Interviewer: The lone tyrosine of our target, phosphoribosylglycinamide formyltransferase 1, sits in a helix at the binding site.

Target sequence: MRILSPEFIKKFKNRILNIHPSILPAFPGLDAQRQAIESGASHSGCTVHFVDEGVDTGPILVQETVKIKNDDTEETLSKRILAKEHKAYPEAVRLIAEKKISVVGRKVKILS

Starting minibinder: RRQAFVFDLEELERFERRARRLAEAEDGDDGKKRRRKAFYRRFKRAFRKAKKTGKPGVVPFDEDDDFDEDLLEILQ

Predicted complex (target, then binder):
Amino acid sequence: MRILSPEFIKKFKNRILNIHPSILPAFPGLDAQRQAIESGASHSGCTVHFVDEGVDTGPILVQETVKIKNDDTEETLSKRILAKEHKAYPEAVRLIAEKKISVVGRKVKILS
Amino acid sequence: RRQAFVFDLEELERFERRARRLAEAEDGDDGKKRRRKAFYRRFKRAFRKAKKTGKPGVVPFDEDDDFDEDLLEILQ
């Protein structure tokens, strides 16, 4: 059984953060950077979200965007996205620590 | 991928105690002992910060590197 079983996730609902290298819901799952390049999209980015039972489907806290350049490879896009992850992840943690989020259904509301 | 748990103070106190007991155990090979000490330090840091601030603690983990039976034992 996987450590992140449905039972485990349910026990810790809205307690597990993940950061994914796309602007979810676009390009979920494996190889998100390759998916983005192959799609011809002009932008991608990263998403910090709560983990739920689906693949990259949980409530979203923070997103950051990057441009996709015509000559990008998976490696160059991944590095550009990683730089934005370093901004997005601490922001999500800060919002949780300052109690500035509320989860209503599958949506996160940022409290002012 | 980087993942993290978000826990309240009561949970962190409990998990920190369990992580300490596992880290103090004499069983297991050197790799297992090092992992248990690393878990303990991580939960201890989160617990102290949460106690100081009164806010929920954040415990980082890497699904590929950290998830094993010891982490599950701590989080039961």
């Amino acid at each position: 059984m996987r450590i992140l079983s449905p039972e485990f996730i349910k026990k810790f609902k809205n307690r597990i953060l993940n950061i994914h290298p796309s602007i979810l819901p676009a390009f979920p799952g494996l190889d998100a950077q390759r998916q983005a390049i192959e799609s011809g999209a002009s932008h991608s980015g990263c998403t910090v979200h709560f983990v739920d039972e689906g693949v990259d489907t949980g409530p979203i806290l923070v997103q950051e965007t990057v441009k996709i350049k015509n000559d990008d490879t998976e490696e160059t896009l991944s590095k550009r996205i990683l730089a934005k992850e370093h901004k997005a992840y601490p922001e999500a943690v800060r919002l949780i620590a300052e109690k500035k989020i509320s989860v209503v259904g599958r949506k996160v509301k940022i409290l002012s | 991928r980087r993942q993290a748990f978000v826990f309240d103070l009561e949970e962190l106190e409990r998990f920190e105690r369990r992580a300490r007991r596992l880290a103090e155990a004499e069983d297991g090979d050197d790799g297992k002992k090092r992992r248990r000490k690393a878990f303990y330090r991580r939960f201890k840091r989160a617990f102290r910060k949460a106690k100081k601030t009164g806010k929920p603690g954040v415990v980082p983990f890497d699904e590929d590197d950290d998830f094993d039976e010891d982490l599950l034992e701590i989080l039961q």

How do they meet?

Designer: The binder's first strand pairs with the target strand around Leu17, and its side chains reach the neighboring helices. Every structure and binding effect here is a computational prediction, not a measurement.

Interviewer: What do the binder swaps Arg2→Glu and Phe7→Trp do?

Designer: The modelled interface deteriorates sharply, leaving no reliable placement. Before, loop residue Arg2 shares a backbone hydrogen bond with target Ile19, and strand residue Phe7 rests on target Phe12. Either the reversed charge or the larger ring could be responsible.

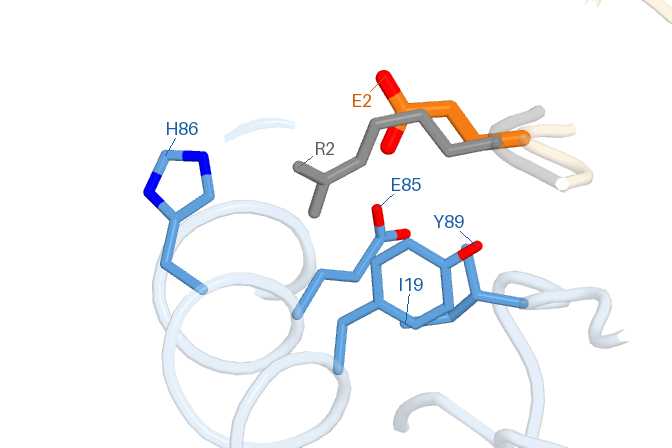
Arg2→Glu near target Ile19, Glu85 and Tyr89, with the old side chain gray, the new one orange and target residues blue. Dashes in these pictures mark polar contacts in a single prediction; some don't hold up in repeat predictions, and the text doesn't count them.

Interviewer: And Arg2→Asn with Glu11→His?

Designer: These are predicted to weaken binding greatly, again without a dependable pose. Glu11, in the first helix, forms a salt bridge with target Arg15 that histidine cannot reproduce, but Arg2 changes too, so the cause is uncertain.

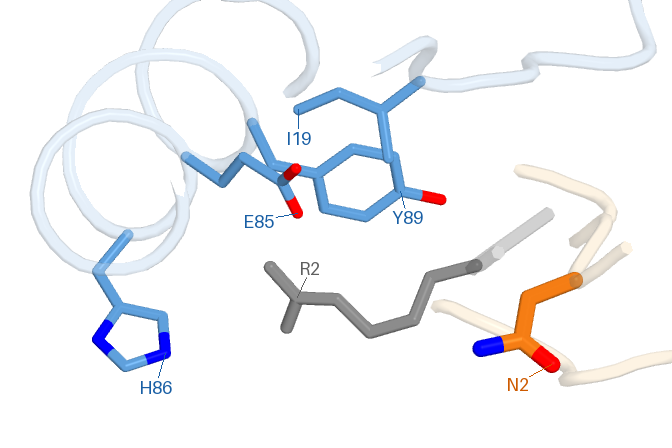
Arg2→Asn near target Ile19, Glu85 and Tyr89.

Interviewer: What about Lys55→Leu, in a loop?

Designer: The modelled interface holds about level, so the starting design remains the current lead. Both side chains lie against target Ala97, suggesting that their hydrocarbon portions suffice. Binder Val6 loses one hydrogen bond to target Arg15.

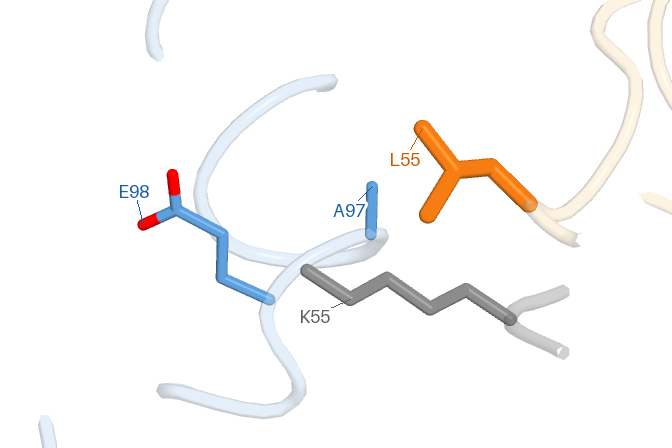
Lys55→Leu beside target Ala97 and Glu98.

Interviewer: How does Val6→Pro fare?

Designer: It is expected to hurt. Proline preserves the packing on target Leu17 and Ile96, but the hydrogen bonds to target Arg15 disappear, as does binder Lys55's contact. Proline has no backbone NH, which probably spoils the strand pairing.

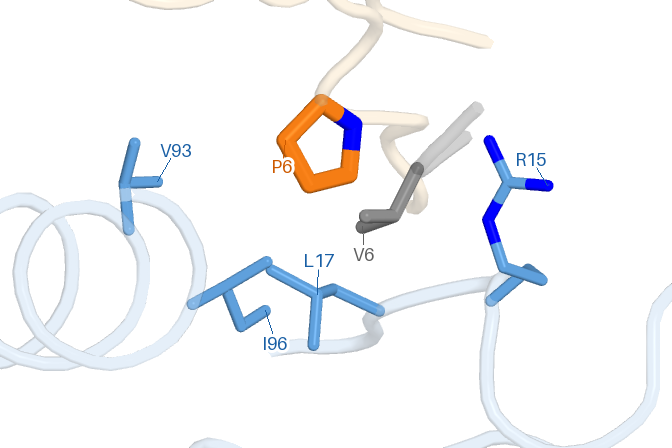
Val6→Pro among target Arg15, Leu17 and Ile96.

Interviewer: And Phe7→Gln?

Designer: This design is predicted to weaken binding severely, and its placement becomes uncertain. A polar amide is presumably a poor substitute for a hydrophobic group against target Phe12.

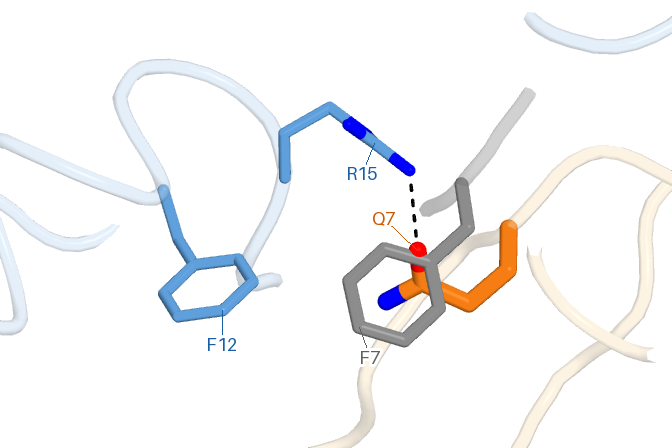
Phe7→Gln near target Phe12 and Arg15.

Interviewer: What happens with Pro56→Val?

Designer: The modelled interface improves, making this the current lead. The loop proline has no consistent partner, whereas valine settles against target Ala97, plausibly adding a little hydrophobic burial.

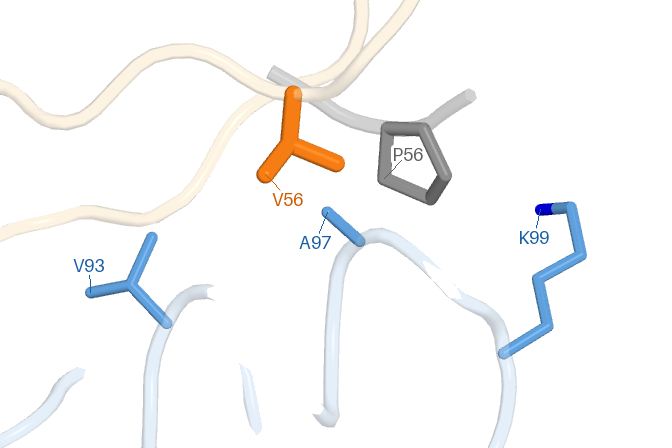
Pro56→Val near target Val93, Ala97 and Lys99.

Interviewer: How about Ala4→Lys with Phe7→Leu?

Designer: Together they are predicted to strengthen binding, and both carry forward. Lys4 keeps alanine's backbone bond to target Leu17, and its longer chain reaches target Tyr89. Leu7 still covers target Phe12. Binder Arg2 and Gln3 gain hydrogen bonds to target Tyr89 and Asn18, respectively. This design cannot apportion the credit.

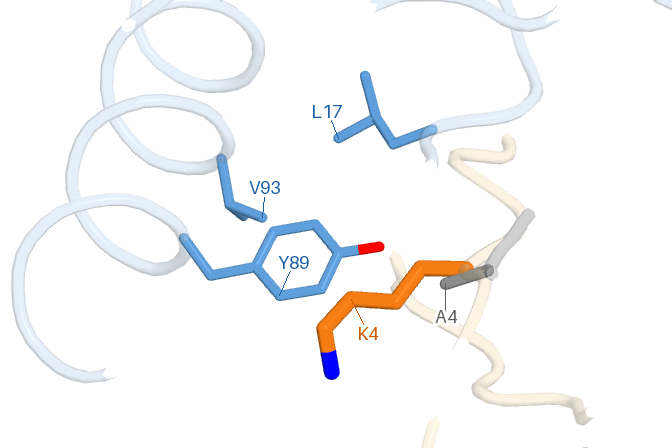
Ala4→Lys beside target Leu17, Tyr89 and Val93.

Interviewer: And Lys4→Trp with Phe67→Lys?

Designer: The pair is expected to hurt. Trp4 spreads over target Leu17, Asn18 and Ile19 and hydrogen-bonds to target Tyr89, but the newly gained bonds of binder Arg2 and Gln3 vanish. Lys67 also abandons the loop phenylalanine's packing on target Arg2, Leu4 and Phe8. Those losses may outweigh what tryptophan adds.

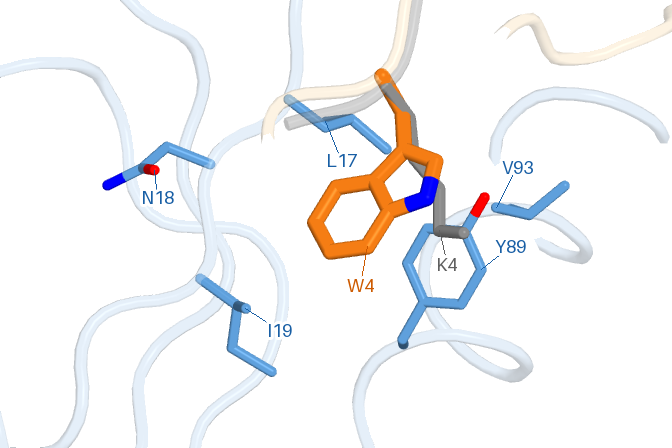
Lys4→Trp among target Leu17, Asn18, Ile19 and Tyr89.

Interviewer: What comes of Phe5→Asn with Val6→Asp?

Designer: The modelled interface deteriorates drastically, with no trustworthy pose. In the current lead, Phe5 contacts target Phe8 and Ile16, while Val6 contacts target Leu17 and Ile96. Burying polar or charged groups against these hydrophobic patches is likely costly.

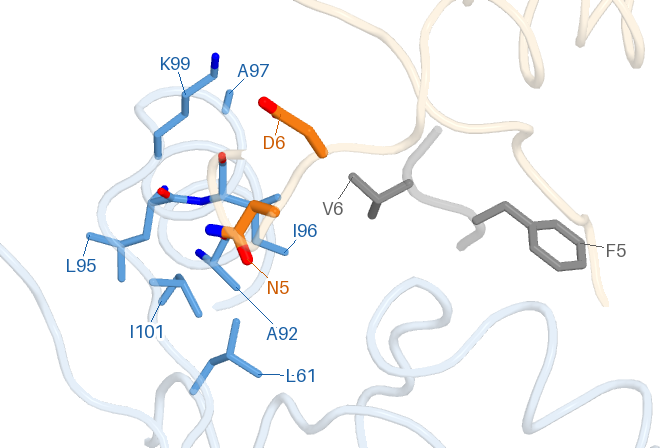
Phe5→Asn and Val6→Asp, overlaid on the earlier design's pose, with target Leu61, Leu95, Ile96 and Ala97.

Interviewer: And Lys55→Arg with Asp68→Thr?

Designer: They are expected to hurt badly. Arg55 only grazes target Val93, Arg94 and Ala97, where lysine rests on Ala97, and Thr68 loses aspartate's faint contact with target Arg2. Binder Phe67 also leaves target Leu4 and Phe8, and binder Gln3 loses its hydrogen bond, suggesting a wider disturbance.

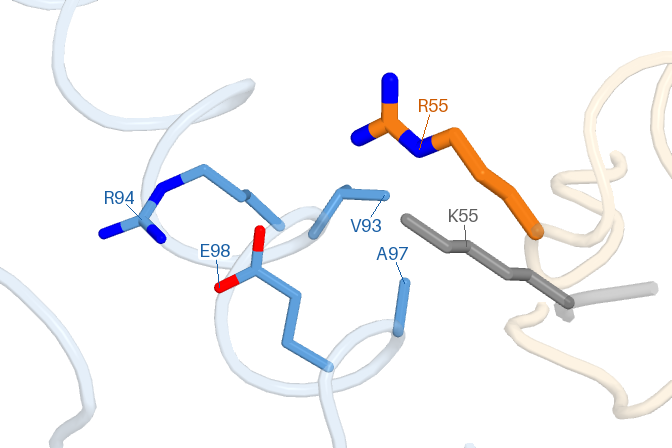
Lys55→Arg near target Val93, Arg94 and Ala97.

Interviewer: What about Glu63→Met with Leu72→Phe?

Designer: Predicted binding is essentially unchanged, so neither is kept. In its loop, Met63 exchanges a marginal contact with target Arg2 for packing on target Leu4 and Val51. In the third helix, Phe72 meets target Phe8 just as leucine does.

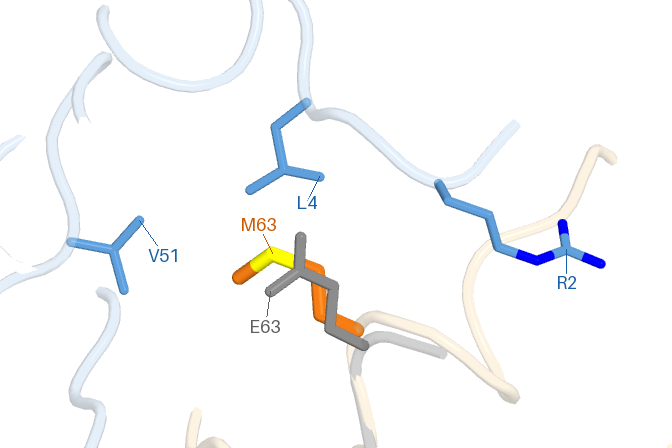
Glu63→Met near target Arg2, Leu4 and Val51.

Interviewer: How do Phe5→Tyr and Phe15→Ser fare?

Designer: They are predicted to weaken binding greatly, and no convincing pose emerges. Tyrosine adds a hydroxyl to a ring that lies against target Phe8 and Ile16, while serine removes the first helix's ring from target Phe12. Either could disrupt the hydrophobic fit.

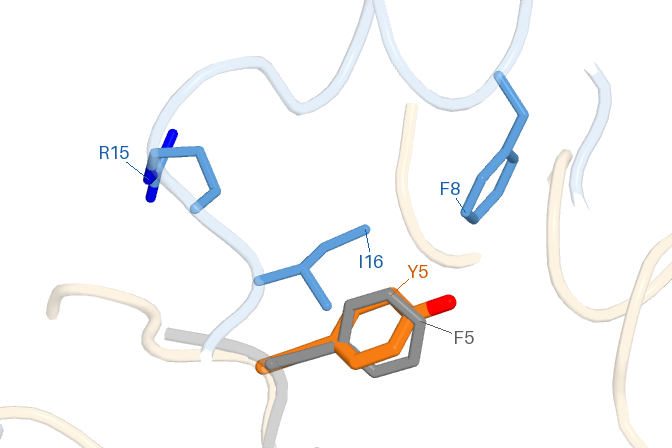
Phe5→Tyr near target Phe8, Arg15 and Ile16.

Interviewer: And Asp65→Glu?

Designer: It is expected to help, and becomes the current lead. Neither loop residue touches the target consistently, but binder Glu63 gains a hydrogen bond to the backbone of target Ile3. The effect may be indirect, through the loop's shape.

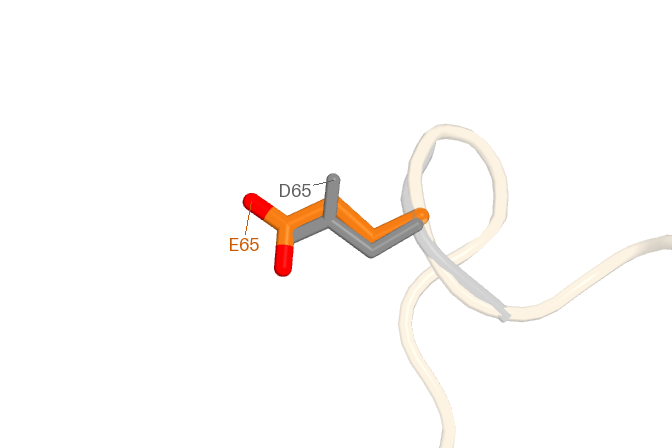
Asp65→Glu, with no target residue close enough to draw.

Interviewer: What do Gln3→Leu and Leu7→Phe do?

Designer: The modelled interface deteriorates markedly. Leu3 adds packing on target Leu4 and Ile16 but cannot make glutamine's hydrogen bond to target Asn18. Phe7 still meets target Phe12, while binder Phe15 loses it, and binder Arg2 loses its bond to target Tyr89. Either swap could be behind this.

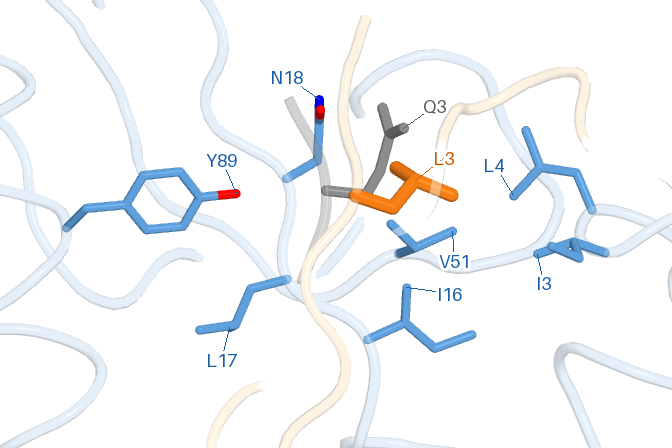
Gln3→Leu among target Leu4, Ile16 and Asn18.

Interviewer: And Lys4→His with Val58→Ala?

Designer: A large weakening of binding is predicted. His4 retains the backbone pairing and adds a hydrogen bond to target Tyr89, but Ala58, in the second strand, seems too short to reach target Val93 as valine does. Binder Glu63 also loses a salt bridge with target Arg2.

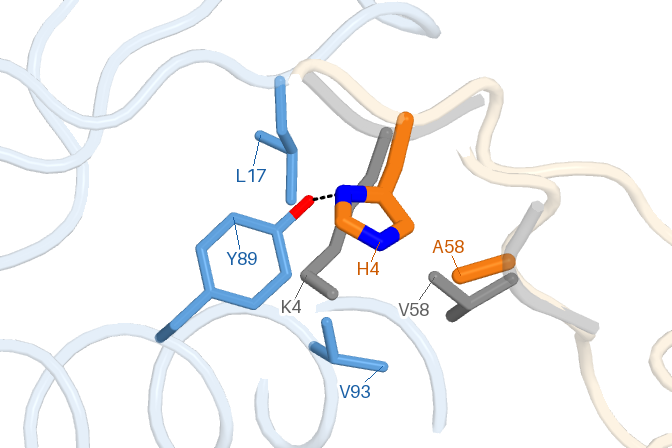
Lys4→His and Val58→Ala near target Leu17, Tyr89 and Val93.

Interviewer: What about Asp8→Trp?

Designer: It is expected to hurt considerably. The loop aspartate just brushes target Arg15, whereas tryptophan lies on target Ala97 and Lys99. Binder Leu7 and Phe15 both lose target Phe12, and the Glu63 salt bridge goes, so the bulky ring may shift the binder.

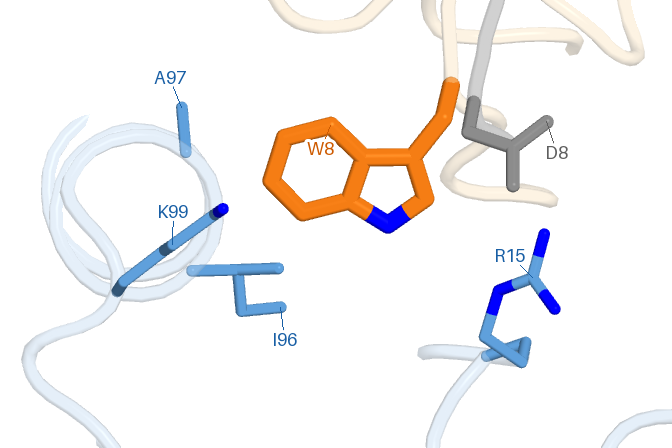
Asp8→Trp near target Arg15, Ala97 and Lys99.

Interviewer: And Phe5→Leu with Val6→Ile?

Designer: The modelled interface improves, and this is now the current lead. Leu5 contacts target Phe12 instead of Phe8 and Ile16. Ile6 keeps valine's backbone bond and packing while also leaning on target Arg15. Binder Phe61 gains target Leu4, though binder Val58 leaves target Val93. Both swaps stay hydrophobic, and their effects cannot be separated.

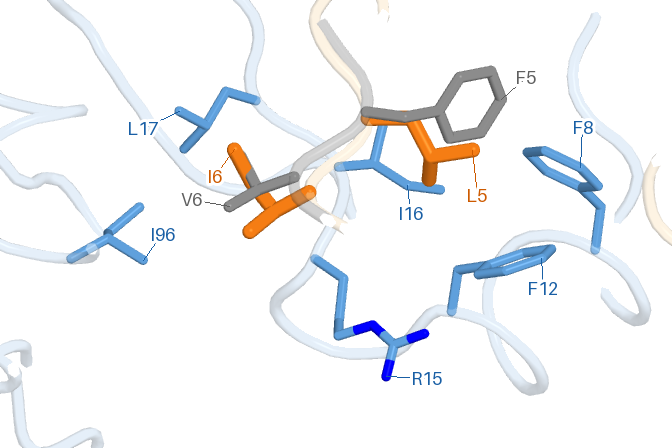
Phe5→Leu and Val6→Ile among target Phe8, Phe12, Arg15, Leu17 and Ile96.

Interviewer: What does Leu7→Phe do alone?

Designer: It is predicted to weaken binding greatly. Either residue contacts target Phe12, but with the ring, binder Ile6 stops packing on target Arg15, binder Phe67 leaves target Leu4, and binder Leu75 loses its backbone bond to target Lys11. Despite some regained packing elsewhere, leucine appears to fit this design better.

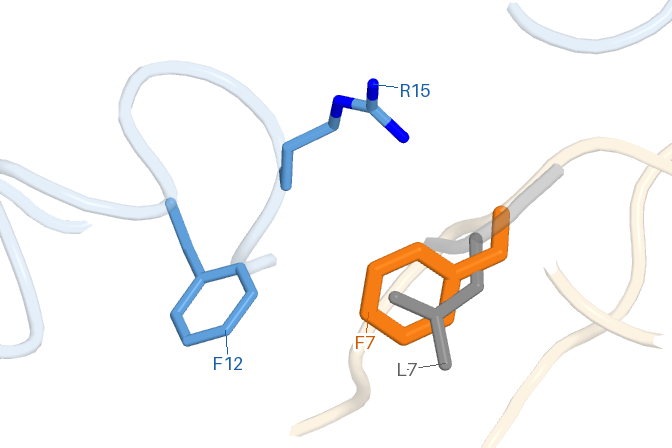
Leu7→Phe near target Phe12 and Arg15.

Interviewer: Which design comes out best?

Designer: The one carrying Ala4→Lys, Phe5→Leu, Val6→Ile, Phe7→Leu, Pro56→Val and Asp65→Glu. Its modelled interface is confident and greatly improves on the start.

Final sequence: RRQKLILDLEELERFERRARRLAEAEDGDDGKKRRRKAFYRRFKRAFRKAKKTGKVGVVPFDEDEDFDEDLLEILQ

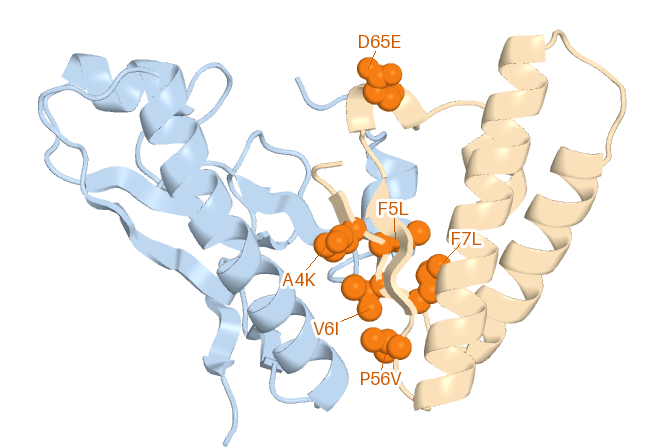
The final complex, with the target pale blue, the binder pale orange and side chains that differ from the start as orange spheres.

Interviewer: So what does this target want from a binder?

Designer: The predictions favor a strand whose positions 2, 4 and 6 hydrogen-bond through the backbone to target Ile19, Leu17 and Arg15. They favor aliphatic side chains at 5, 6 and 7, with leucines on target Phe12 and isoleucine on target Leu17 and Ile96. Lysine at 4 and valine at 56 supply packing on target Tyr89 and Ala97, while binder Phe67, Leu72 and Leu75 cover target Phe8.

Around this core, the best design pairs binder Arg2 with target Glu85, binder Gln3 with target Asn18, binder Glu11 with target Arg15 and binder Glu63 with target Arg2, though none is tested alone. The predictions argue against proline at 6, polar side chains at 5 through 7, an aromatic ring at 7 in this design, and tryptophan at 8, where new contacts come at the expense of existing ones.